Q: The target is the sulfurtransferase complex subunit TusC from Gammaproteobacteria.

Target sequence: MPVSEEVNAELTSKSNTQPNDNKTVAIINTQAPFSSAAGKEALDAVLIFGSYEQAISLFFMADGVFQVIGDQNATAIETKDYLKTFSALPFYDIENIYVCQQSLTERNLSANFHLDNIQVLSNDDFSQRLHQHNVIYRF

Starting minibinder: MLKKLKKKVDKKKFEKLKKELLEQFEKSKKEFFKENPGYKEDDIGSTIILDNPSFNKKNGKFPSVQIKPNESKEDAEIYIELFVIFILLRQ

Co-folded model of the target and the binder:
Amino acid sequence: MPVSEEVNAELTSKSNTQPNDNKTVAIINTQAPFSSAAGKEALDAVLIFGSYEQAISLFFMADGVFQVIGDQNATAIETKDYLKTFSALPFYDIENIYVCQQSLTERNLSANFHLDNIQVLSNDDFSQRLHQHNVIYRF
Amino acid sequence: MLKKLKKKVDKKKFEKLKKELLEQFEKSKKEFFKENPGYKEDDIGSTIILDNPSFNKKNGKFPSVQIKPNESKEDAEIYIELFVIFILLRQ
Repeated sequence: MPVSEEVNAELTSKSNTQPNDNKTVAIINTQAPFSSAAGKEALDAVLIFGSYEQAISLFFMADGVFQVIGDQNATAIETKDYLKTFSALPFYDIENIYVCQQSLTERNLSANFHLDNIQVLSNDDFSQRLHQHNVIYRF
Repeated sequence: MLKKLKKKVDKKKFEKLKKELLEQFEKSKKEFFKENPGYKEDDIGSTIILDNPSFNKKNGKFPSVQIKPNESKEDAEIYIELFVIFILLRQ
């Protein structure tokens, strides 16, 4: 009984499933809400791509982390009104939201956010997760 | 749905910008594979970056789109078309 033929048959059967058939989109935010409109543009893109049923993950790094920090510090008073529209994300099934740990540490920010379901990732994990996506739109 | 979004933007601007970005992507793709003949589909971290060629001094070259060098022609074109539409809607 050749074991390799049984293994090959099993592998062939399991390959019917293509785990990457669905295309995934990463949208990365790098700019603060108080320094540019890029964060609003990124959120508009999320809503546009979400209406096309694309699988979208949000990434926040560098000054982009200021878009998601909670109201426990003085920088929150400069938050733009568009940040309230983040509450629309569940309607588009946006459940994957990632924040760069190093960006928080460099800015003396705690991992306290005004959004639920944020995962804080190390630099290596952040980069690896980002580049697993089919396309990246950077704002 | 993409056809509906295309109706909201200037057709000449859309086609011109799409052509420019597709040409940039193909040029960068050729250069990438020339420099990286051993590239494998599962290599992580390699992307071709396409910037907004209509620079706004306020925002510099943002937004941008990053596409894997081995992305299919069909999918790369879709990603570029969405990028162009987004650029033109925000002007």

A: All structures and binding changes here are computed predictions, not laboratory measurements.

Q: The first trial is Q66E/R90N. In binder strand 2, Gln66 packs against target Ile136 and pairs with its backbone, while Arg90 in helix 4 rests on target Glu41. What happens?

A: The pair is predicted to improve binding and becomes the parent. Glu66 keeps the Ile136 contacts and adds a salt bridge to target Arg138, while Asn90 only grazes the target. The pose shifts, and binder Glu71 loses its salt bridge to target Lys23. The new charge pair may explain the gain, though neither mutation is tested alone.

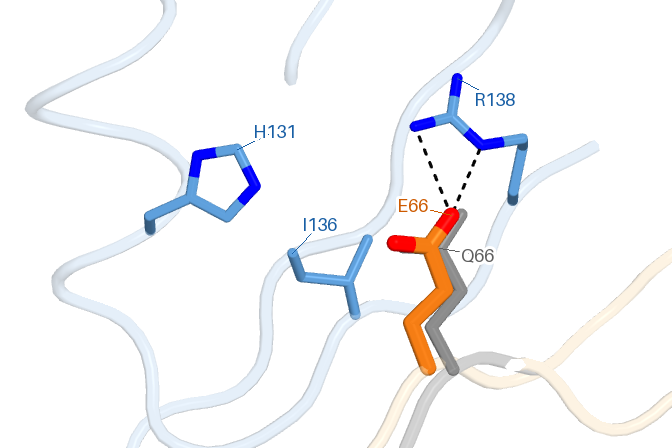
Q66E near target His131, Ile136 and Arg138, with the old side chain gray, the new one orange and target residues blue. Each close-up shows one of several predicted models, with close polar atoms joined by dashes; the text follows the consensus of the predictions, so the two can differ.

Q: What about K61L/D75Q? Binder loop residue Lys61 lies against target Gln31, and Asp75 in helix 4 forms a salt bridge with target Lys23.

A: It is a large predicted loss, so the parent stays. Neither new residue holds a lasting contact. Removing the binder's remaining charged partner for Lys23 is a plausible cause.

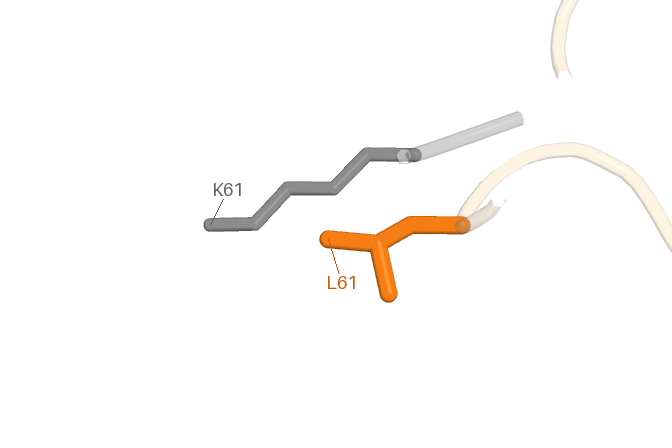
K61L, with the old binder laid onto the new pose and no target residue near enough to draw.

Q: In P63Y/Y79K, the binder's loop residue Pro63 starts against target Phe139. Tyr79, in helix 4, touches target Val135, and its backbone hydrogen-bonds to target Tyr137. How does this fare?

A: It is predicted to impair binding severely and is dropped. No reliable pose emerges, so the contacts cannot explain it, although lysine's charge may suit a largely nonpolar patch poorly.

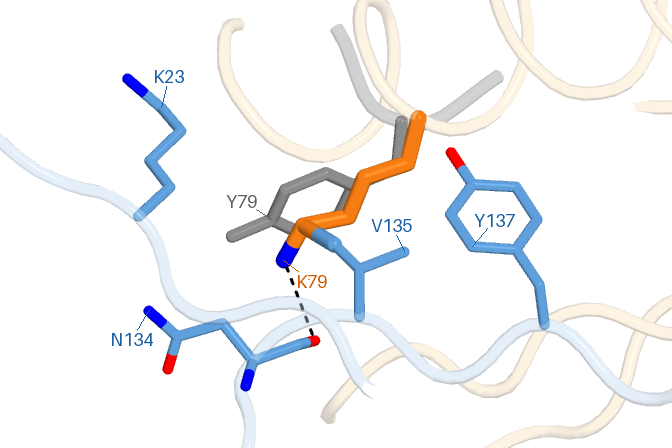
Y79K with target Lys23, Asn134, Val135 and Tyr137.

Q: And P63K/F83T, changing that proline along with binder Phe83, which leans on target Tyr137 from helix 4?

A: This is predicted to be very harmful. Lys63 merely brushes target Arg138, and the binder shifts, breaking its Asp75 salt bridge. Thr83 still touches Tyr137 and adds hydrogen bonds to it, which apparently cannot make up for the lost nonpolar packing.

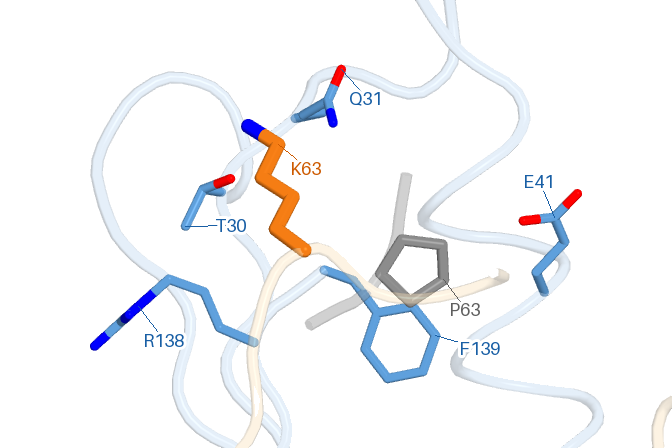
P63K with target Thr30, Gln31, Glu41, Arg138 and Phe139.

Q: Y79M/F86W replaces binder Tyr79 and, further along helix 4, Phe86, which sits against target Glu41, Ala45 and Phe139. What is the result?

A: Predicted binding diminishes sharply, and no trustworthy pose remains to show why. Tryptophan may be too bulky, or position 79 may need a ring.

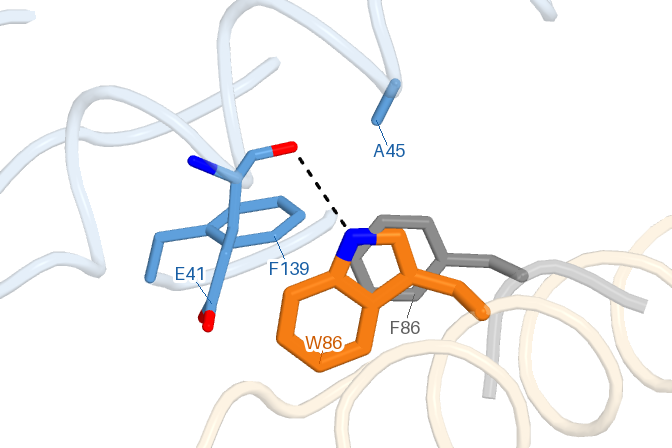
F86W with target Glu41, Ala45 and Phe139.

Q: E41K/I44M alters a binder loop, where Glu41 grazes target Asn8 and Ile44 rests on target His131. Does it matter?

A: It is predicted to be harmless, but the parent stays. Lys41 has no stable partner, while Met44 spreads across target Gln128, His131 and Gln132. Broader contact here brings no evident benefit.

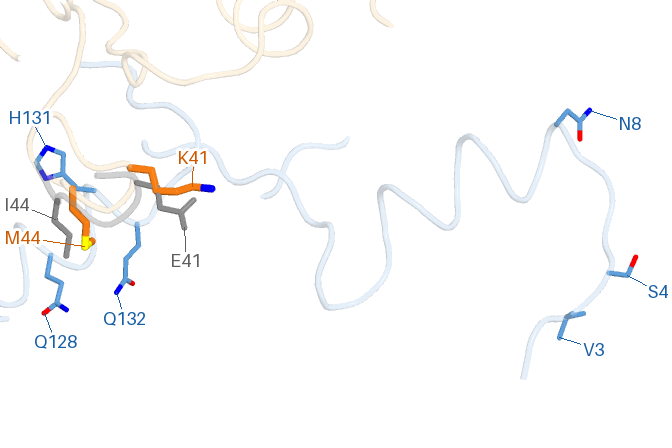
I44M and E41K with target residues including Asn8, Gln128, His131 and Gln132.

Q: What of I44L/K61N, at the binder loop residues touching target His131 and Gln31?

A: Predicted binding is about the same, and neither mutation is kept. The pose shifts, Leu44 loses its hold and Asn61 only skims Gln31, suggesting that both original contacts are dispensable.

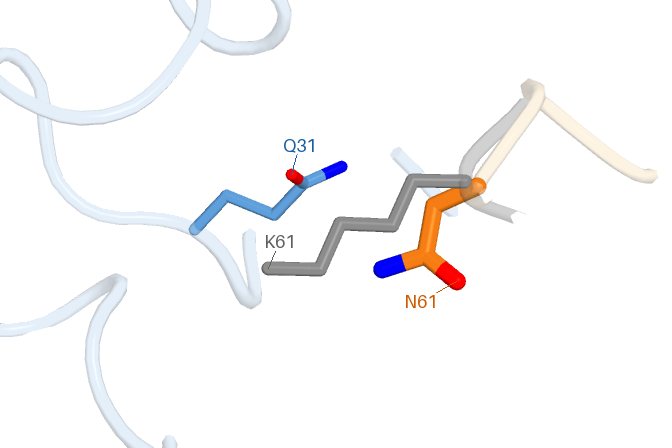
K61N with target Gln31.

Q: Next is G45S/E66Q. Binder loop residue Gly45 lightly touches target His131, and Glu66 pairs with target Arg138. What follows?

A: A predicted loss. Gln66 retains its backbone pairing and packing with target Ile136 but lacks the salt bridge. Contacts gained elsewhere, including binder Glu71 with target Lys23, do not compensate, so the charge at 66 probably matters.

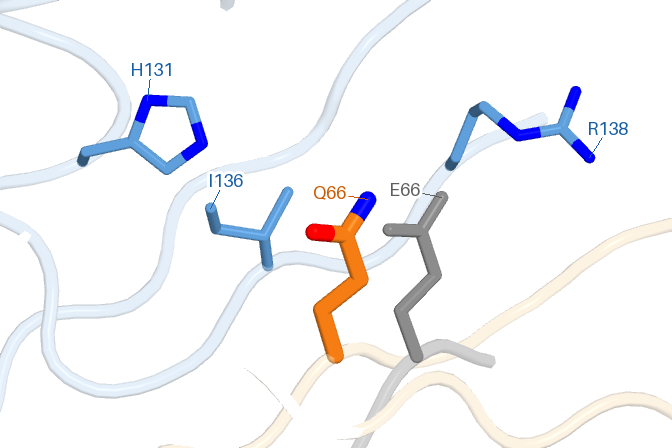
E66Q with target His131, Ile136 and Arg138.

Q: How about K40I/G45D, changing that glycine and binder Lys40, a loop residue with no regular target contact?

A: It is predicted to be neutral and is not carried forward. Ile40 makes no lasting contact, and Asp45 hardly reaches target His131. This tolerance at 45 hints that E66Q causes the previous loss.

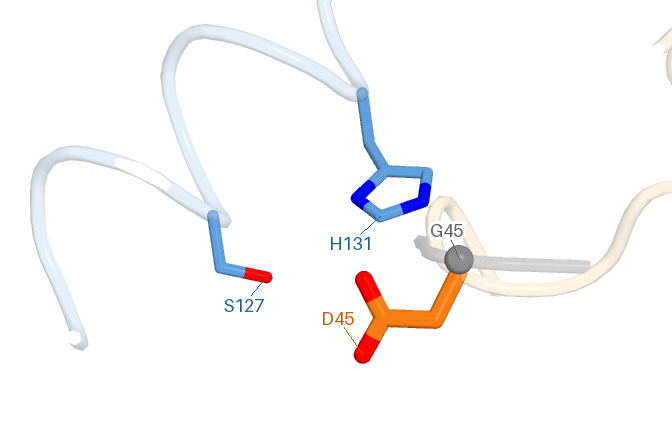
G45D with target Ser127 and His131.

Q: E66I/F83L replaces the binder's partner for target Arg138 and its ring against target Tyr137. What is predicted?

A: The pair is predicted to diminish binding. In a shifted pose, Ile66 keeps the backbone pairing and touches target Leu11 and Ile136, while Leu83 still meets Tyr137. The missing salt bridge is again a likely cause, though losing the ring may contribute.

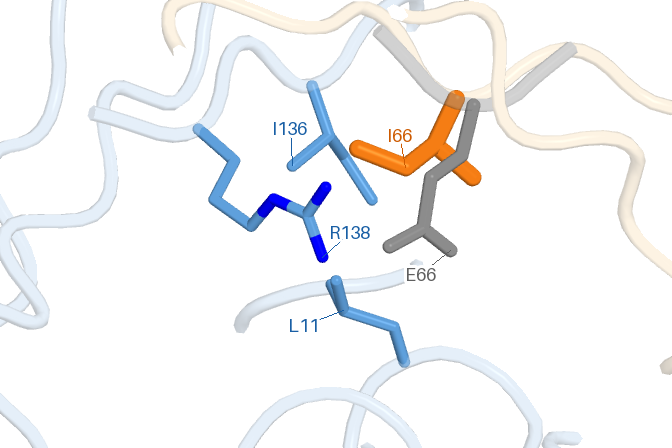
E66I with target Leu11, Ile136 and Arg138, the old binder laid onto the new pose.

Q: In M1G/S64T, the binder's terminal Met1 starts against target Tyr52, and Ser64 in strand 2 pairs backbones with target Arg138. How does it do?

A: It is predicted to boost binding and becomes the parent, keeping Q66E/R90N. Gly1 scarcely touches Tyr52, and Thr64 retains the backbone bond. The contacts do not explain the gain, but threonine's branched side chain favors strands and might steady this one.

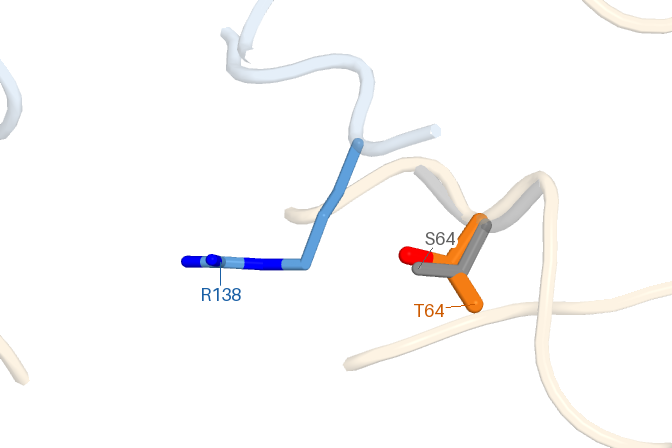
S64T with target Arg138.

Q: What about K68Y/Y79F? Binder loop residue Lys68 grazes target His131 and His133, while Tyr79 contacts target Asn134, Val135 and Tyr137.

A: Little change is predicted, so the parent stands. Tyr68 hydrogen-bonds to His131 and touches Asn134. Phe79 preserves the old contacts, including the backbone bond, and also meets target Lys23, so the hydroxyl seems unnecessary.

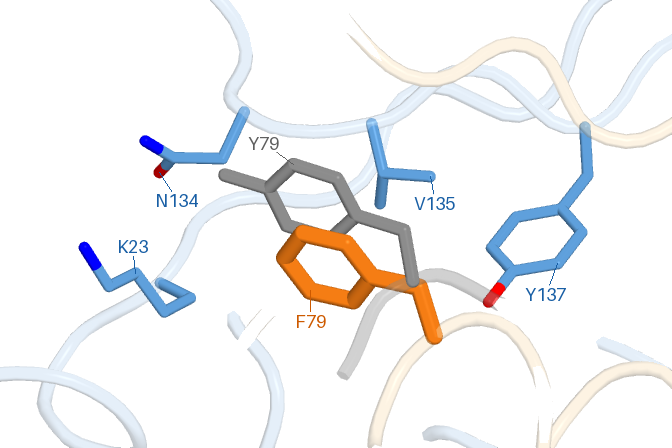
Y79F with target Lys23, Asn134, Val135 and Tyr137.

Q: G1M/D75N changes binder Gly1, near target Tyr52, and Asp75, the salt-bridge partner of target Lys23. What happens?

A: A large predicted loss follows. Met1 lies against target Ser51 and Tyr52, while Asn75 makes only faint contact with Lys23. Restoring methionine may cost something, but both neutral amides tried at 75 accompany steep losses, pointing to the missing charge.

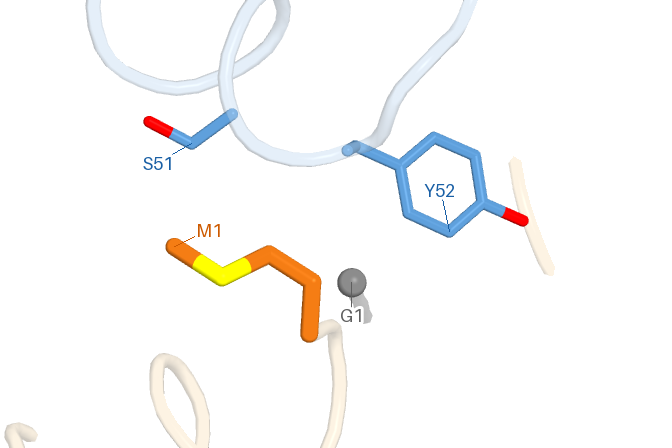
G1M with target Ser51 and Tyr52.

Q: And Y79E/F86V? Binder Tyr79 covers target Asn134 and Val135, and Phe86 sits among target Glu41, Ala45, Phe49 and Phe139.

A: This is predicted to impair binding greatly. The pose shifts, with Glu79 retaining only Val135 and Val86 only Ala45 and Phe49. The smaller side chains probably cannot fill the space the rings occupy.

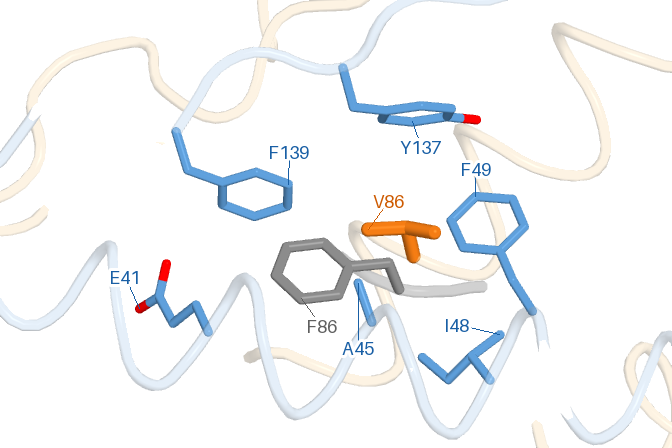
F86V with target Glu41, Ala45, Ile48, Phe49, Tyr137 and Phe139.

Q: F62Q/L89V changes binder Phe62, in a loop against target Arg138 and Phe139, and Leu89, in helix 4 against target Ile48. What is the effect?

A: It is predicted to be harmless, though it is not adopted. Val89 still reaches Ile48, and Gln62 has no persistent contact. The ring at 62 appears expendable, perhaps offset by binder Lys61 settling on target Gln31.

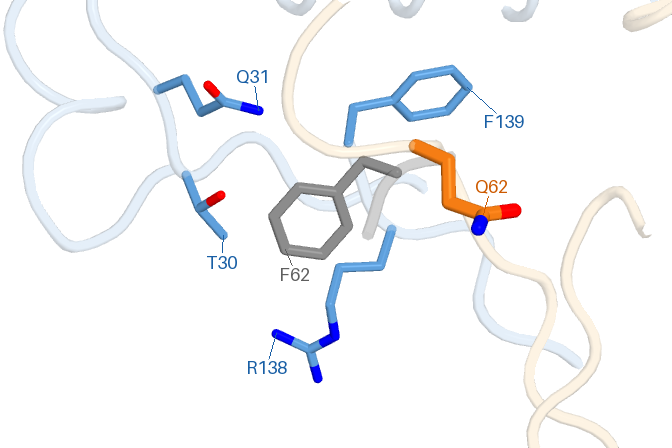
F62Q with target Thr30, Gln31, Arg138 and Phe139.

Q: E74G/F86Y lies in binder helix 4, where Glu74 has no stable target contact and Phe86 nestles by target Ala45 and Phe49. How does it fare?

A: It is predicted to be very harmful. The binder shifts, Tyr86 trades target Phe49 for Ile48, and Glu66 stops packing against target Ile136. The added hydroxyl may fit poorly, or glycine may loosen the helix.

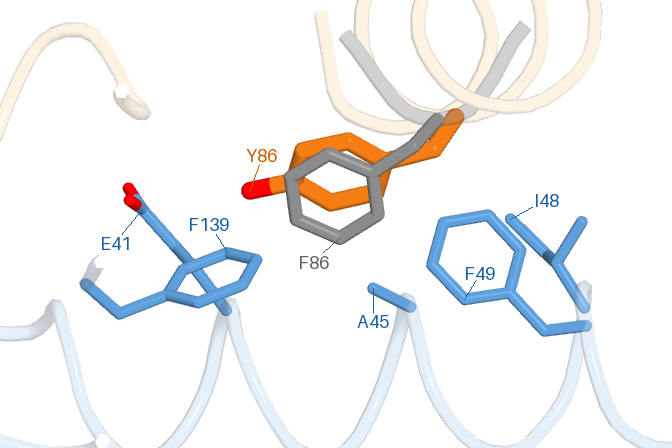
F86Y with target Glu41, Ala45, Ile48, Phe49 and Phe139, the old binder laid onto the new pose.

Q: What about L2F/I78T? Binder Leu2 in helix 1 and Ile78 in helix 4 both touch target Tyr52.

A: Predicted binding hardly changes, and the parent stays. In a shifted pose, Phe2 skims target Ile48 and Ser51, and Thr78 loses steady contact. Neither original side chain seems essential.

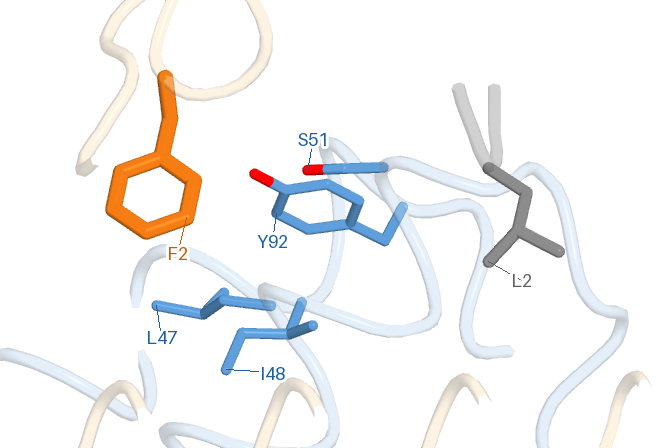
L2F with target Leu47, Ile48, Ser51 and Tyr92, the old binder laid onto the new pose.

Q: Which design is best overall?

A: The one carrying M1G/S64T/Q66E/R90N, a large predicted gain over the start with a confidently modelled interface.

Final sequence: GLKKLKKKVDKKKFEKLKKELLEQFEKSKKEFFKENPGYKEDDIGSTIILDNPSFNKKNGKFPTVEIKPNESKEDAEIYIELFVIFILLNQ

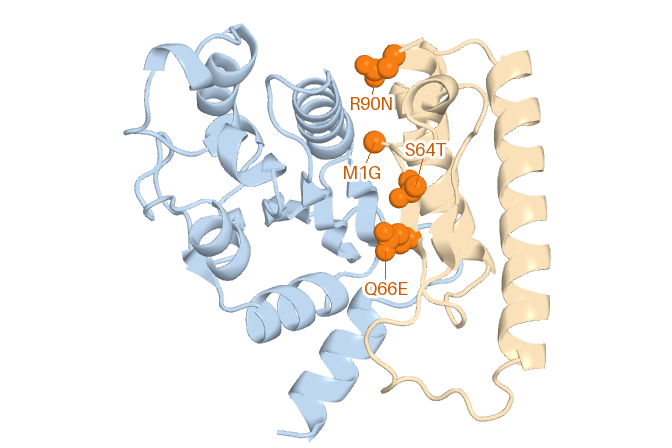
The final complex, with the target pale blue, the binder pale orange and side chains that differ from the start as orange spheres.

Q: What does this target want from a binder?

A: The predictions favor a strand whose positions 64 and 66 pair with the backbone of target Arg138 and Ile136, plus two acidic side chains: Glu66 for target Arg138 and Asp75 for target Lys23. In binder helix 4, they favor tyrosine or phenylalanine at 79 against target Val135, and phenylalanine at 86 among target Ala45, Phe49 and Phe139. Binder Pro63 and Phe83 appear worth keeping, as does the Gly1 and Thr64 combination, while loop positions 44, 62 and 68 tolerate change.

The predictions argue against neutralizing 66 or 75, removing the ring at 79, and making 86 larger, smaller or more polar. Because the mutations all come in pairs, each single-position preference remains an inference.